The target is the BRCT domain of DNA ligase 4 from Candida glabrata.

Target sequence: HRSDIFDGMYFYVLSDYFDGVKRKRIKKSEIQKVIVANGGQLVQNVITRNYNLNDLRIISSRNTVECNSLIVRGYDIISPKWVFDCLLSGKIMKLEPSHC

Starting minibinder sequence: MSEEEKKRRVRELVRRGVREEIPQIRREAERRGFAPEDAEKAIAYLREFAEKHPEAWDLLVEEKGEPTPEQIRAHLRQLAMFYLRKAREAREAQ

All structures here are predicted, and each verdict on binding is computed from them rather than measured.

With the starting binder as the baseline, what does A56->E do to a helix 3 alanine that rests against target S69?

Prediction: The design scores below the baseline and has no reliable bound pose. Glutamate probably brings too much bulk and charge to a spot that fits a methyl group.

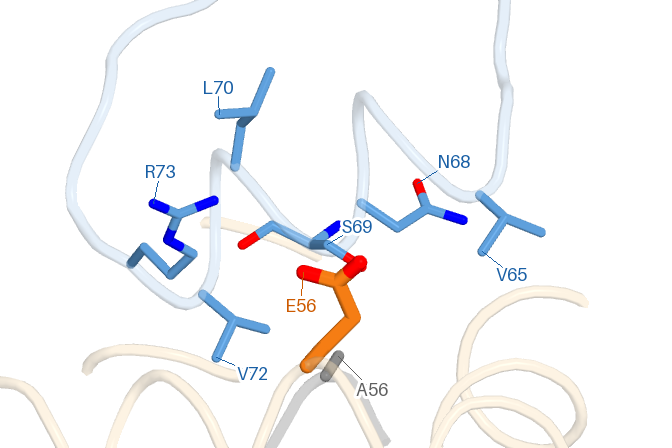
A56->E overlaid on the baseline pose, with the old side chain gray, the new one orange and target V65, N68, S69, L70, V72 and R73 blue. In every panel, a dashed line is a polar contact in that particular model; the description keeps to bonds found in a majority of the models.

Binder H53 sits in a loop and touches target V65. How does H53->F fare?

Prediction: The edit is expected to be damaging, and the binder's placement becomes uncertain. Phenylalanine keeps a flat ring, so histidine's smaller size or polar nitrogens may matter.

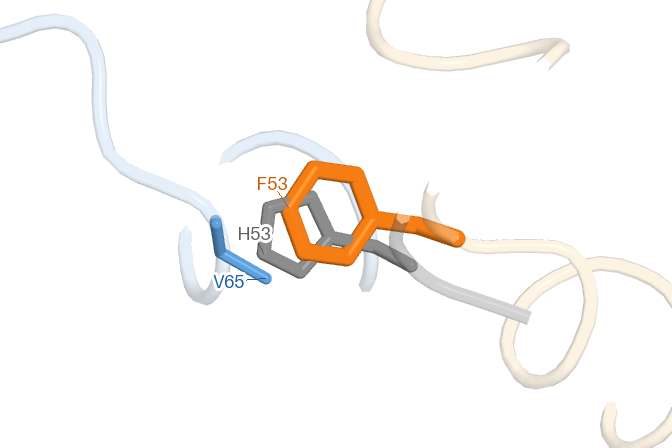
H53->F beside target V65.

On helix 4, binder F82 lies against target N63, C67, I71 and I77. What comes of F82->V?

Prediction: It scores below the baseline, with no convincing complex. Valine is probably too short to cover this largely hydrophobic patch.

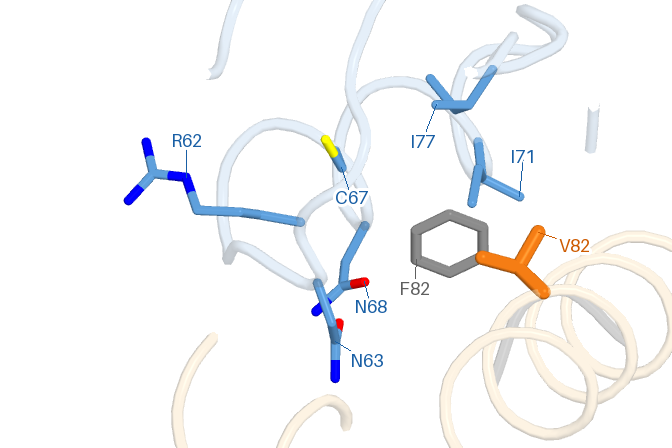
F82->V overlaid on the baseline pose, near target N63, C67, I71 and I77.

What about Y83->W next door, where the binder's tyrosine touches target N63 and N68 and hydrogen bonds to the latter?

Prediction: Tryptophan is predicted to be damaging. No clear binding mode emerges, perhaps because the double ring is too wide for the space beside the two asparagines.

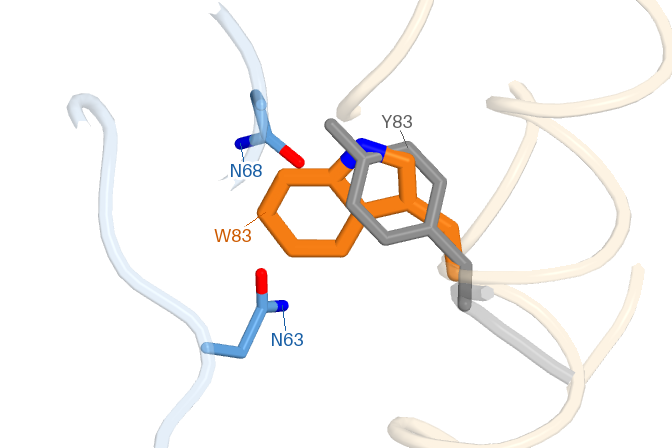
Y83->W with target N63 and N68.

Binder L79, also on helix 4, meets target N68 and I71. Does L79->I make a difference?

Prediction: The design falls below the baseline and lacks a dependable pose. The two side chains are equal in size, which suggests that branching next to the backbone suits the packing or the helix less well.

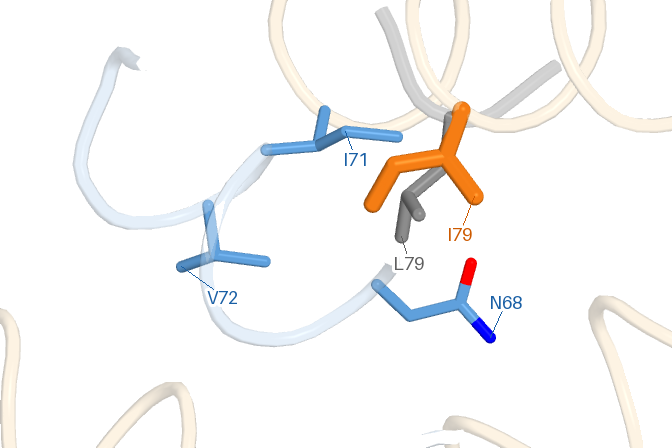
L79->I among target N68, I71 and V72.

From helix 4, binder H75 touches target V72 and hydrogen bonds to its backbone. What happens with H75->F?

Prediction: This edit is computed to be damaging, leaving the docking unresolved. Phenylalanine's ring cannot make that hydrogen bond, a likely cause.

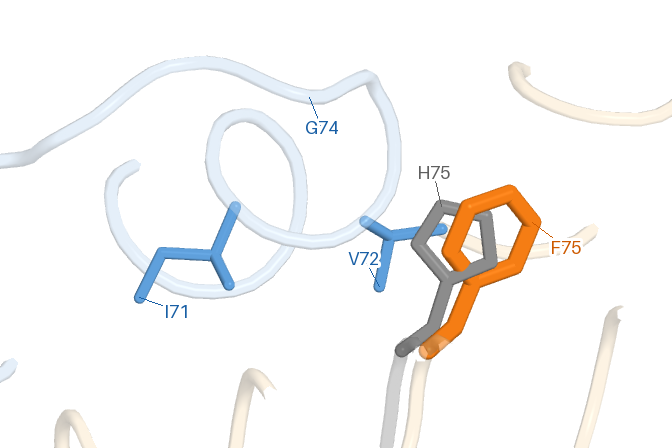
H75->F near target I71, V72 and G74.

Binder R31, on helix 1, has no consistent contact with the target. What does reversing its charge with R31->E do?

Prediction: The design scores far above the baseline and replaces it, so E31 carries forward. The glutamate makes no steady contact either. Elsewhere, binder L59 and L60 now meet target R73, and binder K86 hydrogen bonds to the backbone of target S61. Binder L60 leaves target V72, and binder F82 leaves target C67 and I77. These shifts do not readily explain the gain, which may come indirectly from the binder's fold or overall charge.

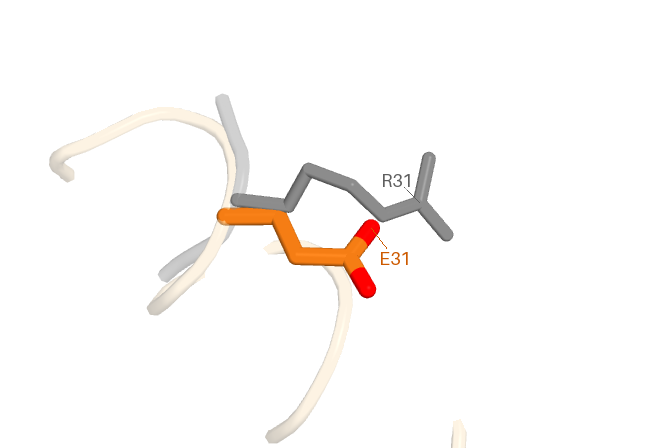
R31->E, with no target residue close enough to draw.

In this baseline, binder L59 on helix 3 leans on target R73. How does L59->W compare?

Prediction: It scores far below the baseline, without a trustworthy pose. The bulky indole may crowd the target arginine.

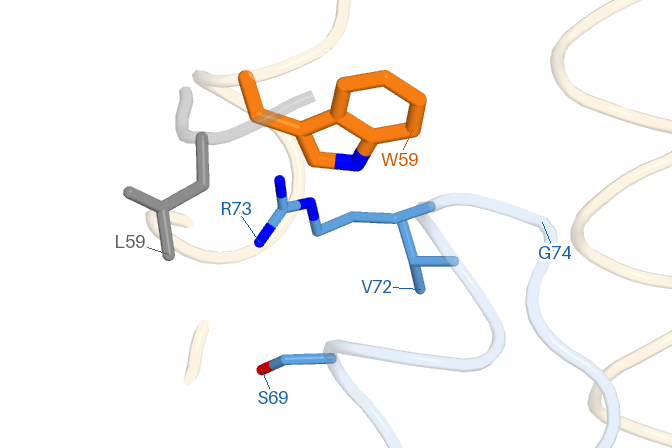
L59->W with target S69, V72, R73 and G74.

Binder F49 reaches from helix 2 to target N68, S69 and V72. What is the effect of F49->D?

Prediction: Aspartate is predicted to be severely damaging, and no well-defined complex forms. Losing the broad ring probably removes packing, while leaving a charge beside the target's valine.

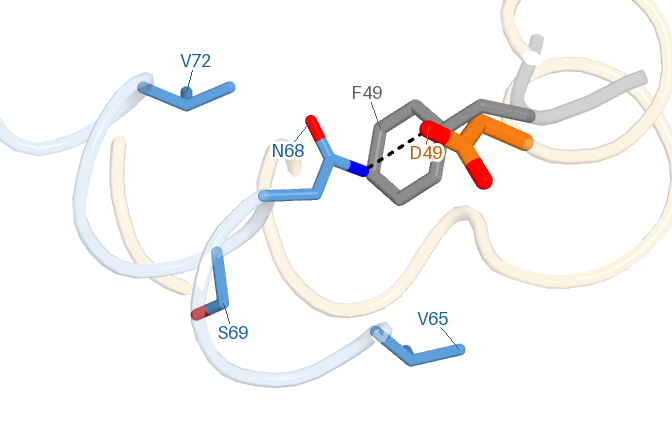
F49->D facing target V65, N68, S69 and V72.

Binder Y83 still touches target N63 and N68, with a hydrogen bond to N68. What if Y83->F removes its hydroxyl?

Prediction: The edit is tolerated, scoring about level with the baseline, which keeps tyrosine. Phenylalanine retains both packing contacts without the hydrogen bond, so a ring of this size seems to be what counts.

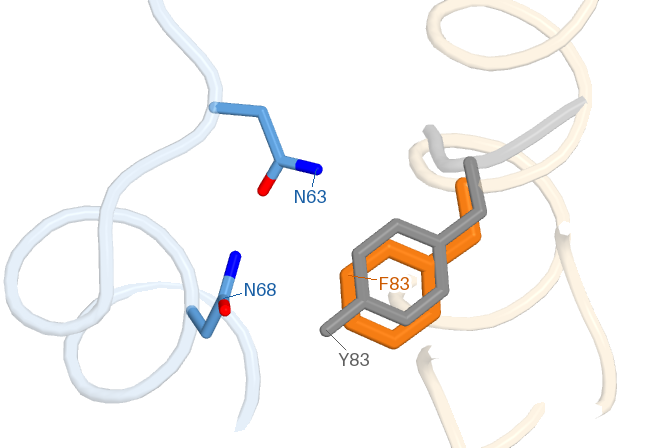
Y83->F beside target N63 and N68.

On helix 3, binder K64 hydrogen bonds to the backbone of target R73. Where does K64->T land?

Prediction: Far below the baseline, with the binder's position in doubt. Threonine can donate a hydrogen bond but probably lacks the reach to make this one.

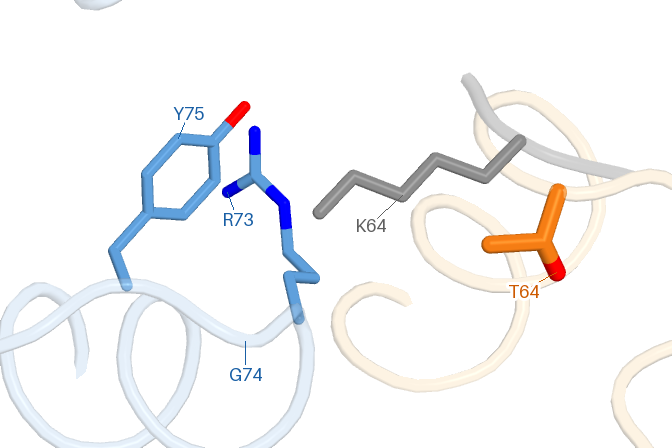
K64->T overlaid on the baseline pose, near target R73, G74 and Y75.

Back at binder F49, which covers target N68, S69 and V72, how does F49->I do?

Prediction: Isoleucine is expected to be very damaging and yields no reliable pose. Hydrophobicity alone appears insufficient here, since isoleucine, like aspartate, lacks the wide, flat face of the ring.

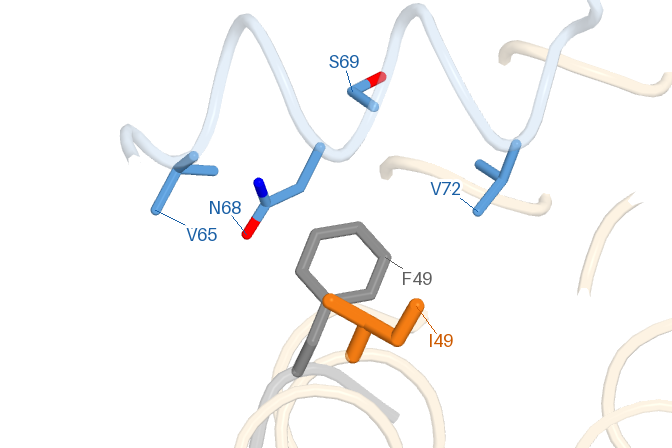
F49->I overlaid on the baseline pose, with target V65, N68, S69 and V72.

Binder Q78 on helix 4 only grazes target I71. What follows from Q78->K?

Prediction: The edit is predicted to be advantageous, and K78 joins E31 in the baseline. The lysine lies against target I71 and forms a salt bridge with target D76. Its hydrocarbon stem and charged tip likely suit this pairing of a hydrophobic residue and an acid.

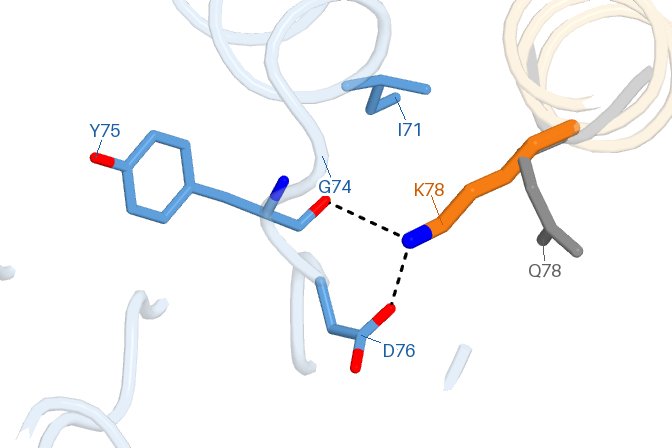
Q78->K with target I71, G74, Y75 and D76.

What does H53->V do in the binder loop, where histidine touches target V65?

Prediction: The design scores far below the baseline and has no settled binding mode. Together with the phenylalanine result, this suggests that a purely hydrophobic side chain cannot stand in for histidine.

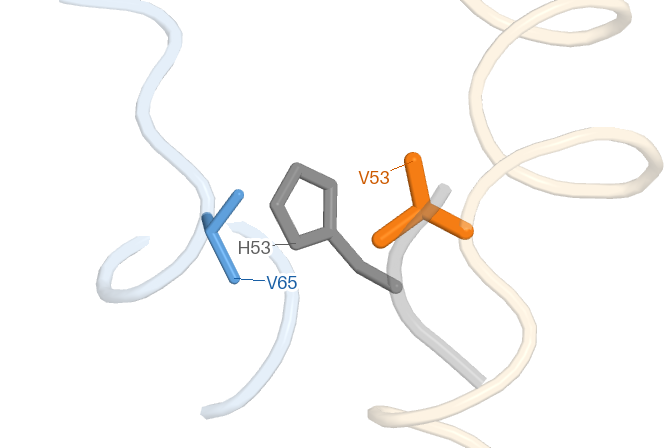
H53->V next to target V65.

Near the end of helix 4, binder A93 just brushes target R23. Does A93->D change anything?

Prediction: It is tolerated, with essentially no change, and the baseline keeps alanine. Aspartate makes no lasting contact with the target, so the position is probably too peripheral to matter.

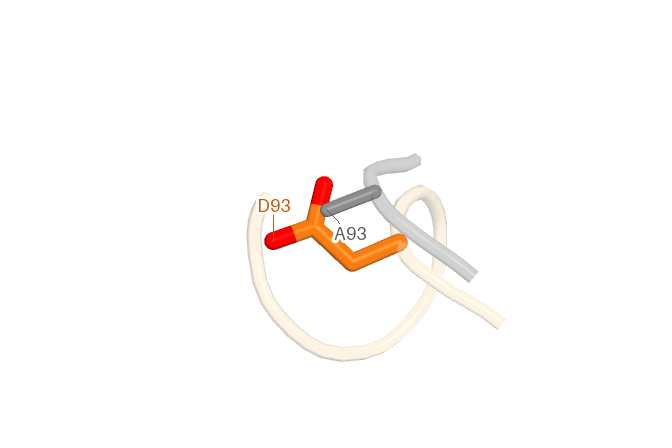
A93->D, with no target residue near enough to show.

And H53->Q, which puts an amide in place of the binder ring that meets target V65?

Prediction: Glutamine is computed to be highly damaging, although it keeps that contact and adds a hydrogen bond to target N68. Other contacts rearrange: binder F49 loses target S69 and binder L79 loses target N68, for example, while binder F82 gains target C67. Histidine's compact, polar ring may hold the interface in a way none of the three replacements can.

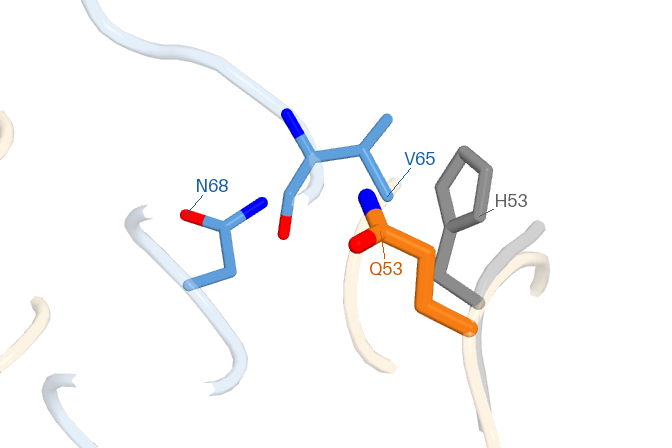
H53->Q with target V65 and N68.

Binder E63 on helix 3 forms a salt bridge with target R73. How does E63->V turn out?

Prediction: The design drops far below the baseline. Valine only skims target N50, and binder K86 loses its hydrogen bond to the backbone of target S61, though binder K78 gains one to that of target G74. The missing salt bridge is the likeliest cause.

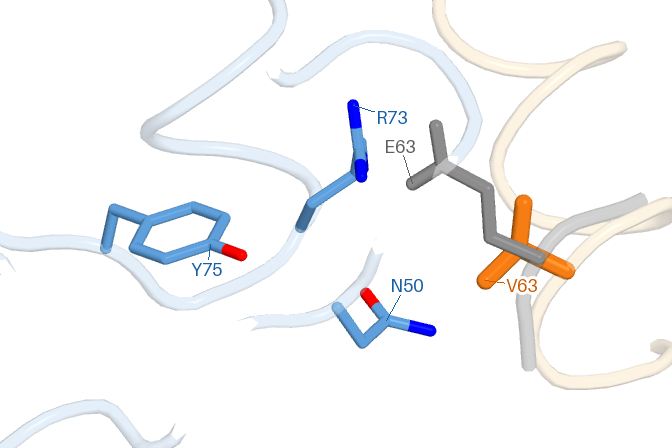
E63->V with target N50, R73 and Y75.

What happens when L79->F enlarges the binder side chain set against target N68 and I71?

Prediction: The edit is predicted to be strongly damaging, with no credible docked pose. Given the isoleucine result as well, this site seems to fit leucine's particular shape.

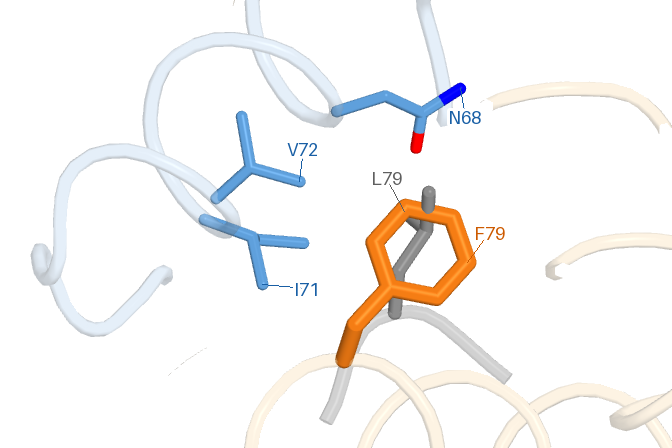
L79->F among target N68, I71 and V72.

Binder F82 now touches target N63 and I71. What does F82->H bring?

Prediction: It scores below the baseline. Histidine stays against target I71 and hydrogen bonds to target N63, but like valine it offers less hydrophobic surface than phenylalanine, which may outweigh the new bond.

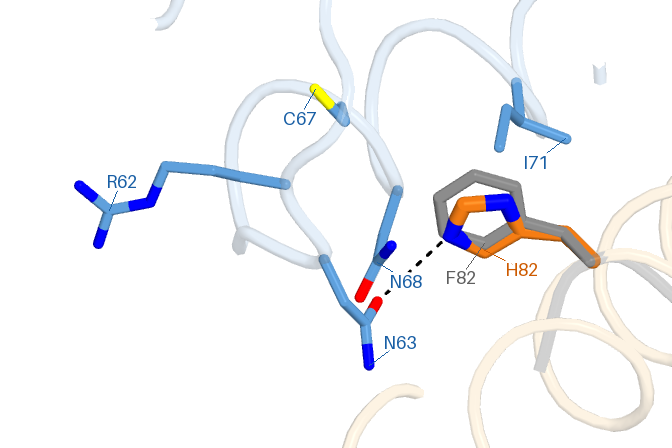
F82->H near target R62, N63, C67, N68 and I71.

The best design overall carries R31->E and Q78->K. It scores far above the start, and its interface is predicted with confidence.

Final sequence: MSEEEKKRRVRELVRRGVREEIPQIRREAEERGFAPEDAEKAIAYLREFAEKHPEAWDLLVEEKGEPTPEQIRAHLRKLAMFYLRKAREAREAQ

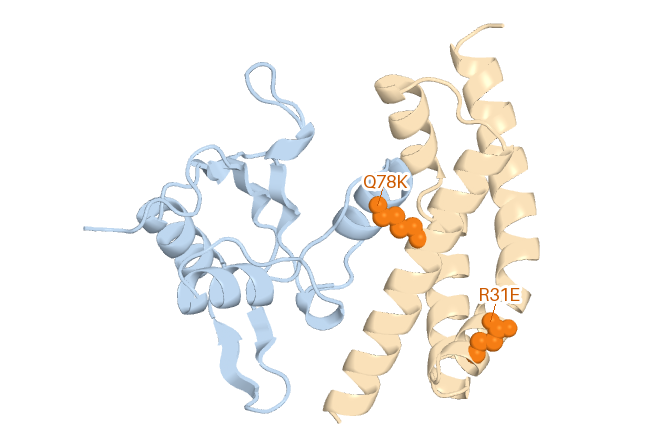
The whole final complex, with the target pale blue, the binder pale orange and binder E31 and K78 as orange spheres.

The predictions favor a binder that fits closely around the target helix running from V65 to R73. That means phenylalanine at binder positions 49 and 82, leucine at 59 and 79, a small alanine at 56, and either tyrosine or phenylalanine at 83. Histidine is preferred at 53 and 75.

Around this core, they favor long, charged side chains: binder E63 pairing with target R73, binder K78 pairing with target D76, and binder K64 reaching the backbone of target R73. Glutamate is strongly preferred to arginine at binder position 31, for reasons the contacts leave open.

The predictions argue against adding bulk at binder positions 56, 59, 79 and 83, giving up the phenyl rings at 49 and 82, or shortening the side chains at 63 and 64. They also caution against trading a well-fitting side chain for an extra hydrogen bond, which scores below the baseline at both 53 and 82.